Engineer: An exposed glutamate sits amid the hydrophobic loop residues of this site. The target is a DUF2442 domain-containing protein from Caldilineaceae: MDRLLHPSSADIAGGYHTADPLTWPPEFVLAVTAVEHVAAHRLRLTFSDGYAREIDFEPFLTSSVHPQIRQFLDLENFLDFRLEDGDLVWGEYELCFAIADLYTGQL

The starting binder is a nanobody: QVQLVESGGGLVRPGGSLRLSCAASGSTDNILSMGWYRQAPGKQRELVARIDDNGITDYADSVKGRFTISRDNAKNAVYLQMNSLKPEDTAVYYCNAVRLASELLLYWGQGTQVTVSS

Predicted structure:
């Protein structure tokens, strides 16, 4: 018997996949739950499973030729990030990354 | 959909050992990470150990040198060998998996109790 939608102490931050899941176990969309500036263009991200990792964004930023991305080499612009629905975003989404790329560190 | 089933919990005296097992079934392609988290009464869930699909491991400082995580990708299973157990290791231990589909999906097991007591 499936125990769909049974809440447990395992329910944490992150998305809940509810589209008529009576026969399926619960899924949670993984999200970024916290961001801490470490130094320069390095951030420590915490994910909704509790895993945390440090990412250096400078190589990605320096490799771009697009002014809309390169503006974030300026630390004032870079530090003006936000979490929006579990996503790490800058500006009007000029800079954003798939959660999987952040989780694996492969930008 | 992924279902995770834990086993191996129990009652053990300080200094003892236990081996936890967790098997994943269902849509087990592209599981990027499996791991163990624990939650003691009145505390938040914390990472114990995780291992990715390349075999790279992470451990909480409190368990380094005492616990060893391993993964069998062919069986989609993860194991936690817990040695030199202490009363502070008492908790419900949860297996988890992170799977890449159209999104990065997080799955939890139902938990297995580990109690370390004289």

How do they meet?

Analyst: All structures and outcomes here are computed, not measured. Numbering is sequential along each chain, with no antibody scheme. The binder's CDR3 loop runs past that glutamate, target Glu27, and pairs backbones with target Phe28 and Leu30. CDR2 meets target Tyr51 on a strand.

Engineer: What does serine 33 to valine do in the binder's CDR1?

Analyst: It is a predicted gain and becomes the baseline. Either residue only grazes Tyr103 on a target helix, so the contacts leave the gain unexplained.

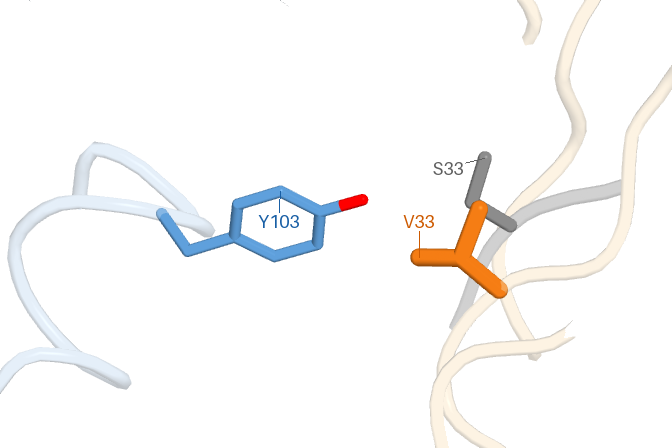
Serine 33 to valine beside target Tyr103, with the old side chain gray, the new orange and the target blue. These views use one predicted model apiece and draw its polar contacts as dashes; the text goes by what most predictions agree on, which may be fewer bonds.

Engineer: And aspartate 58 to glutamate, leucine 106 to alanine and tyrosine 107 to lysine?

Analyst: This variant comes out far ahead in the prediction, and all three carry forward. The longer Glu58 in CDR2 keeps a hydrogen bond to target Tyr51 and adds packing. Binder Ala106 retains the backbone pairing but leaves target Asp49, while Lys107 reaches the backbone of target Leu22 and Pro25. No single substitution can take the credit.

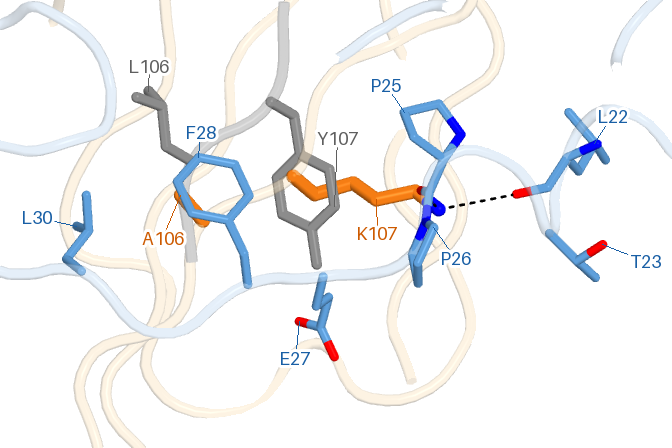
Leucine 106 to alanine and tyrosine 107 to lysine, with target Leu22, Pro25, Glu27 and Phe28.

Engineer: What about arginine 50 to leucine, valine 98 to leucine, leucine 105 to lysine and alanine 106 to arginine?

Analyst: The predicted loss is large, with no reliable placement of the binder. Leucine cannot replace binder Arg50's side-chain hydrogen bonds to target Tyr51 and Tyr103, which may contribute.

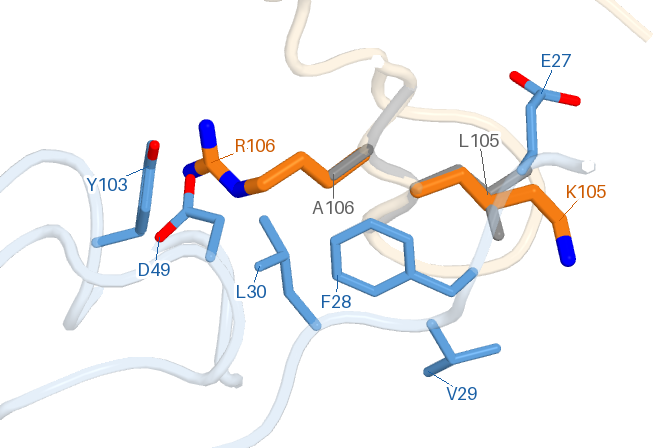
Alanine 106 to arginine and leucine 105 to lysine, overlaid on the baseline pose near target Glu27 through Leu30.

Engineer: Valine 33 to isoleucine, arginine 50 to asparagine, leucine 104 to methionine and lysine 107 to tyrosine?

Analyst: That is a much poorer predicted binder. Its Ile33 rests against target Tyr103 and its Met104 preserves leucine's contacts, but the short Asn50 loses arginine's hydrogen bonds. Binder Tyr107 gives up lysine's backbone bonds, the pose shifts, and binder Arg99 loses its salt bridge to target Glu27.

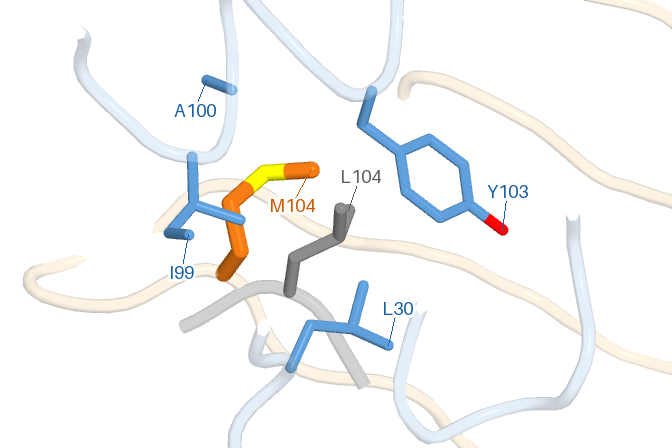
Leucine 104 to methionine among target Leu30, Ile99, Ala100 and Tyr103.

Engineer: How about leucine 32 to glycine, valine 33 to leucine, arginine 99 to threonine and lysine 107 to leucine?

Analyst: They are expected to reduce affinity sharply. No dependable pose emerges, but removing two positive charges beside target Glu27 is a plausible cause.

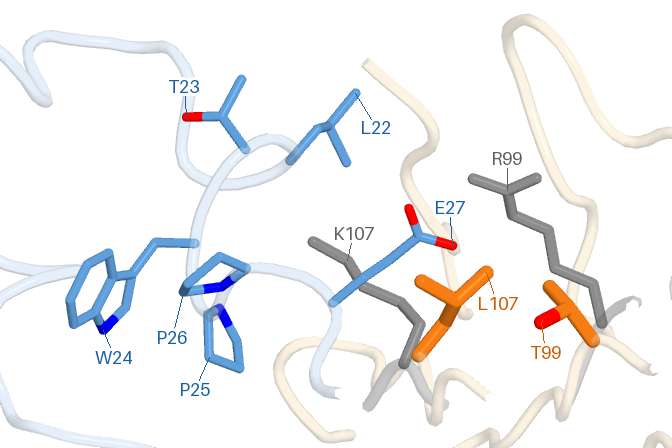
Lysine 107 to leucine and arginine 99 to threonine, overlaid on the baseline pose near target Leu22 through Glu27.

Engineer: Asparagine 54 to glycine, glutamate 103 to glutamine, alanine 106 to leucine and lysine 107 to tyrosine?

Analyst: The variant comes out behind in the prediction. Binder position 54 has no lasting contact, and 103 stays against target Val29. Leu106 reaches target Asp49 again, and Tyr107 trades lysine's backbone bonds for a hydrogen bond to target Glu27. The binder shifts, losing contacts at its N-terminus.

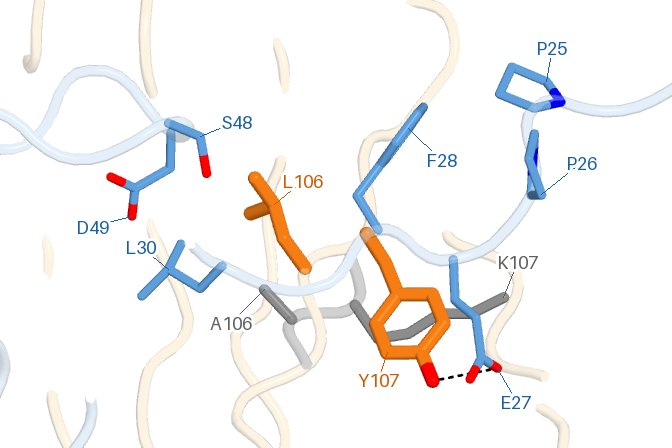
Alanine 106 to leucine and lysine 107 to tyrosine, with target Glu27, Phe28 and Asp49.

Engineer: And leucine 100 to glutamate and serine 102 to lysine, again with alanine 106 to leucine and lysine 107 to tyrosine?

Analyst: This is also a predicted loss. Binder Glu100 only brushes target Ala100, where leucine packed, and Lys102 finds no steady partner. The same N-terminal contacts disappear, suggesting that the shared pair at 106 and 107 is responsible.

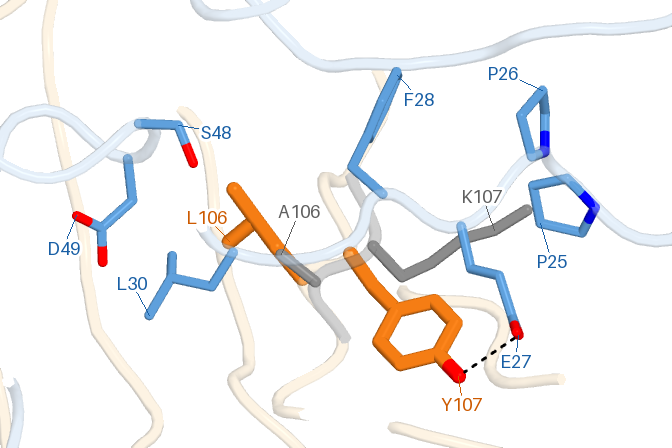
Alanine 106 to leucine and lysine 107 to tyrosine, with target Pro26, Glu27, Leu30 and Asp49.

Engineer: What about aspartate 29 to serine, glutamate 103 to glutamine, leucine 104 to valine and lysine 107 to valine?

Analyst: Together they are expected to enhance affinity, and they join the baseline. Binder Ser29 makes no steady contact, and Gln103 still meets target Val29. The smaller Val104 keeps its backbone bond but releases target Tyr103, which binder Val33 now packs against. Val107 loses lysine's hydrogen bonds yet stays on target Glu27, while the shifted framework's Gln3 and Val5 reach target Trp24. Shedding two negative charges may also suit this acidic site.

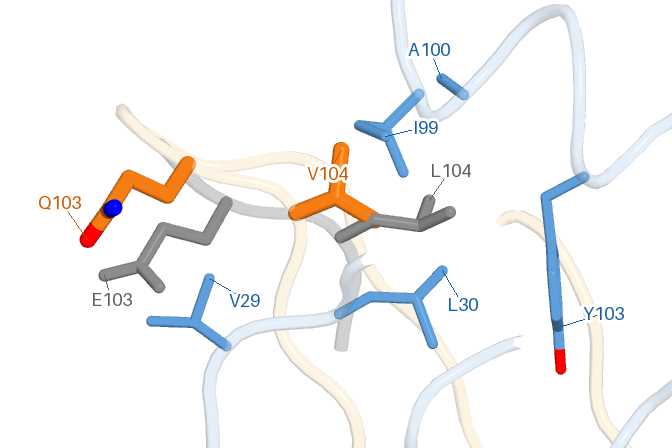
Leucine 104 to valine and glutamate 103 to glutamine, with target Val29, Leu30, Ile99, Ala100 and Tyr103.

Engineer: Valine 33 to histidine, valine 98 to alanine and leucine 105 to arginine?

Analyst: These are predicted to be very harmful. Binder positions 33 and 98 still meet target Tyr103, but the pose moves and Arg105 loses target Val29. That hydrophobic contact may matter more than another positive charge.

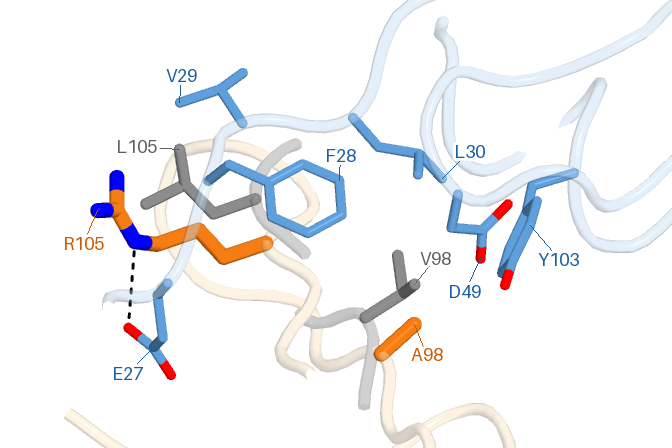
Leucine 105 to arginine and valine 98 to alanine, with target Glu27, Val29 and Tyr103.

Engineer: And glutamate 58 to tyrosine, asparagine 96 to isoleucine and leucine 105 to isoleucine?

Analyst: The prediction puts this far behind. Binder Tyr58 loses target Tyr51, position 96 remains peripheral, and Ile105, though hydrophobic, misses target Val29. The framework's Gln3 and Val5 also leave target Trp24.

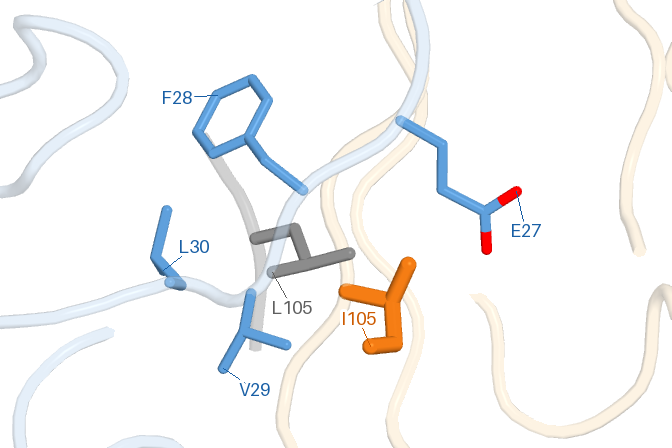
Leucine 105 to isoleucine beside target Glu27 through Leu30.

Engineer: Glutamate 58 to aspartate, asparagine 96 to glutamate, valine 98 to serine and valine 107 to serine?

Analyst: It is a large predicted loss, without a trustworthy pose. The serines may weaken packing on target Tyr103 and Glu27, and binder Glu96 may repel target Asp49.

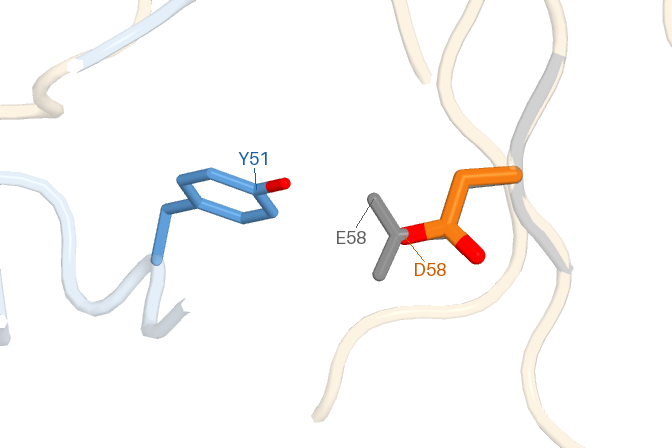
Glutamate 58 to aspartate, overlaid on the baseline pose beside target Tyr51.

Engineer: How about glutamine 103 to glutamate, valine 104 to leucine, alanine 106 to leucine and valine 107 to tyrosine?

Analyst: Restoring the starting CDR3 gives a much poorer predicted binder. Backbone pairing survives, and the larger leucines reach target Tyr103 and Asp49. However, the binder shifts, its Val33 leaving target Tyr103 and its Val5 leaving target Trp24.

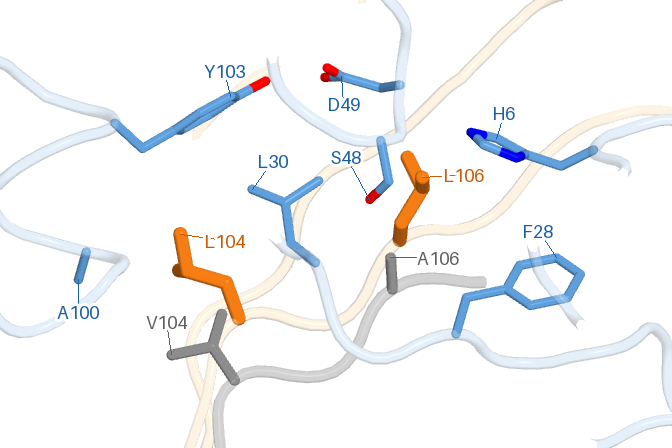
Valine 104 to leucine and alanine 106 to leucine, with target Phe28, Leu30, Asp49 and Tyr103.

Engineer: And alanine 106 to tyrosine alone?

Analyst: That is predicted to be harmful. The tyrosine adds contacts with target Val29, Leu30, Ser48 and Asp49, including a hydrogen bond to the Ser48 backbone. Yet binder Val5, Arg50 and Trp108 each lose a contact as the pose moves. Bulk here seems to unseat the rest of the interface.

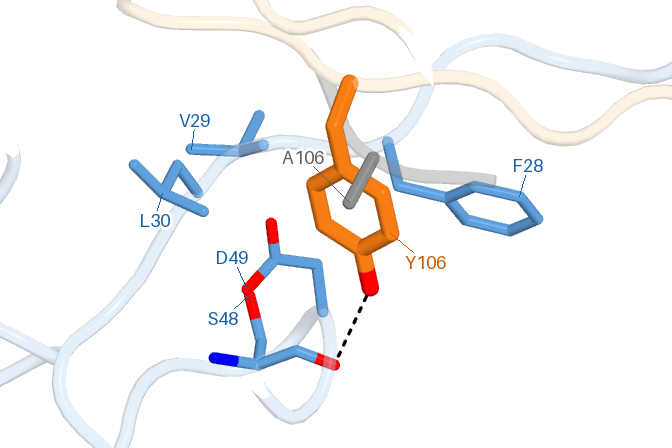
Alanine 106 to tyrosine among target Phe28, Val29, Leu30, Ser48 and Asp49.

Engineer: Glutamine 103 to glutamate, valine 104 to leucine and alanine 106 to leucine, keeping Val107?

Analyst: Expected affinity falls steeply. The leucines again reach target Tyr103 and Asp49, and the same contacts vanish as with the fully restored CDR3. That loss therefore does not require tyrosine at binder position 107.

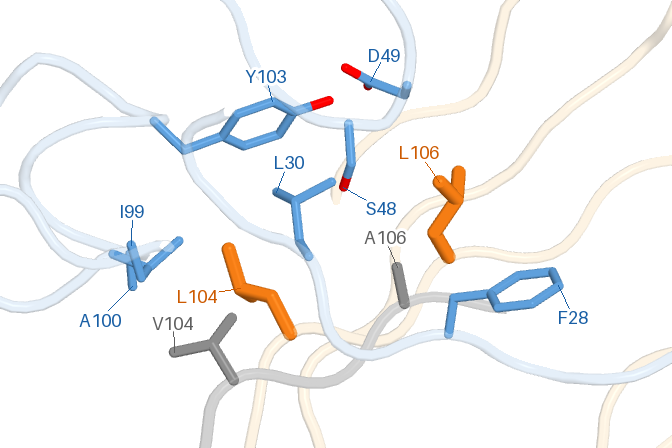
Valine 104 to leucine and alanine 106 to leucine, with target Leu30, Asp49, Ile99 and Tyr103.

Engineer: What about leucine 32 to methionine, arginine 99 to asparagine and leucine 105 to glutamate?

Analyst: The variant lands far behind in the prediction. Binder Met32 only skims the target, Asn99 forfeits the salt bridge to target Glu27, and Glu105 puts a negative charge beside that same glutamate. Attraction probably turns to repulsion.

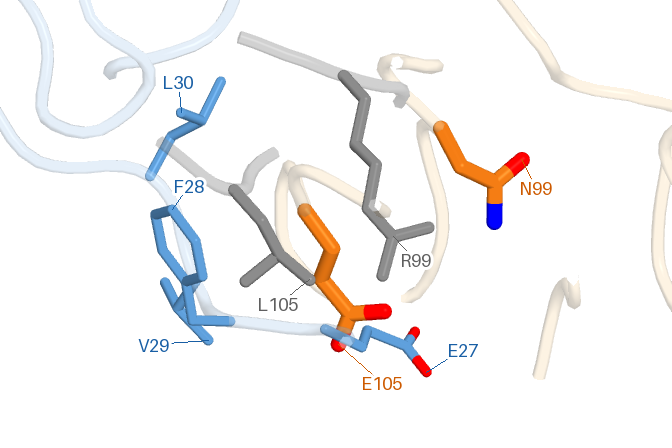
Leucine 105 to glutamate and arginine 99 to asparagine beside target Glu27 through Leu30.

Engineer: And asparagine 96 to leucine, glutamine 103 to arginine, leucine 105 to aspartate and valine 107 to leucine?

Analyst: They bring a large predicted loss. Binder Leu96 gains packing on target Asp49, and positions 103 and 107 keep their partners. But Asp105 loses target Val29 and sits near target Glu27, again suggesting repulsion.

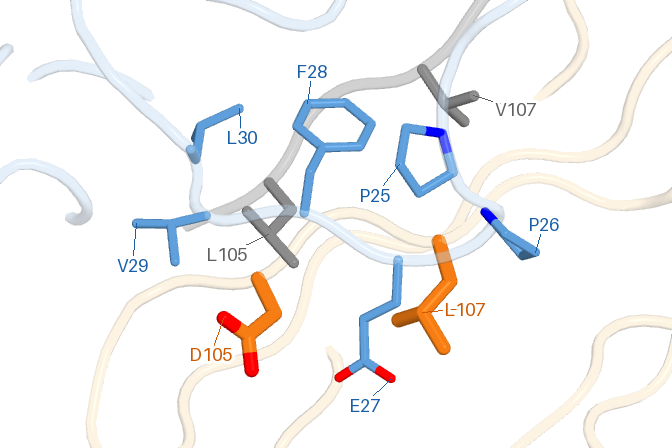
Leucine 105 to aspartate and valine 107 to leucine beside target Pro25 through Leu30.

Engineer: Which design is best overall?

Analyst: The baseline carrying Ser29, Val33, Glu58, Gln103, Val104, Ala106 and Val107. It is a far better predicted binder than the start, with a confidently modelled interface: QVQLVESGGGLVRPGGSLRLSCAASGSTSNILVMGWYRQAPGKQRELVARIDDNGITEYADSVKGRFTISRDNAKNAVYLQMNSLKPEDTAVYYCNAVRLASQVLAVWGQGTQVTVSS

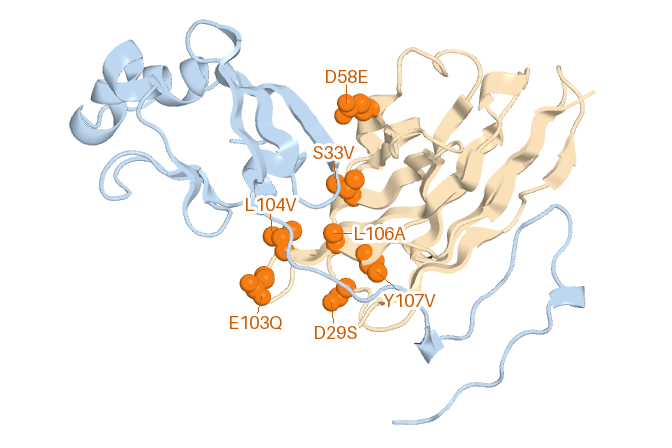
The final complex, target pale blue and binder pale orange, with side chains that differ from the start as orange spheres.

Engineer: What does this target want from a binder?

Analyst: The predictions favor a CDR3 that pairs backbones with target Phe28 and Leu30 while carrying compact side chains there: alanine at 106 and valine at 104. Between them, binder Leu105 covers target Val29. Target Glu27 takes a salt bridge from binder Arg99 and packing from Val107.

Around that core, they favor the binder's long hydrogen-bonding Arg50 and Glu58 at target Tyr51, its small hydrophobic Val33 and Val98 at target Tyr103, and framework contact with target Trp24. They disfavor bulk at binder 106, acids at 105 and removal of either arginine. Most of these preferences are inferred from grouped substitutions, since only valine at 33 and tyrosine at 106 appear alone.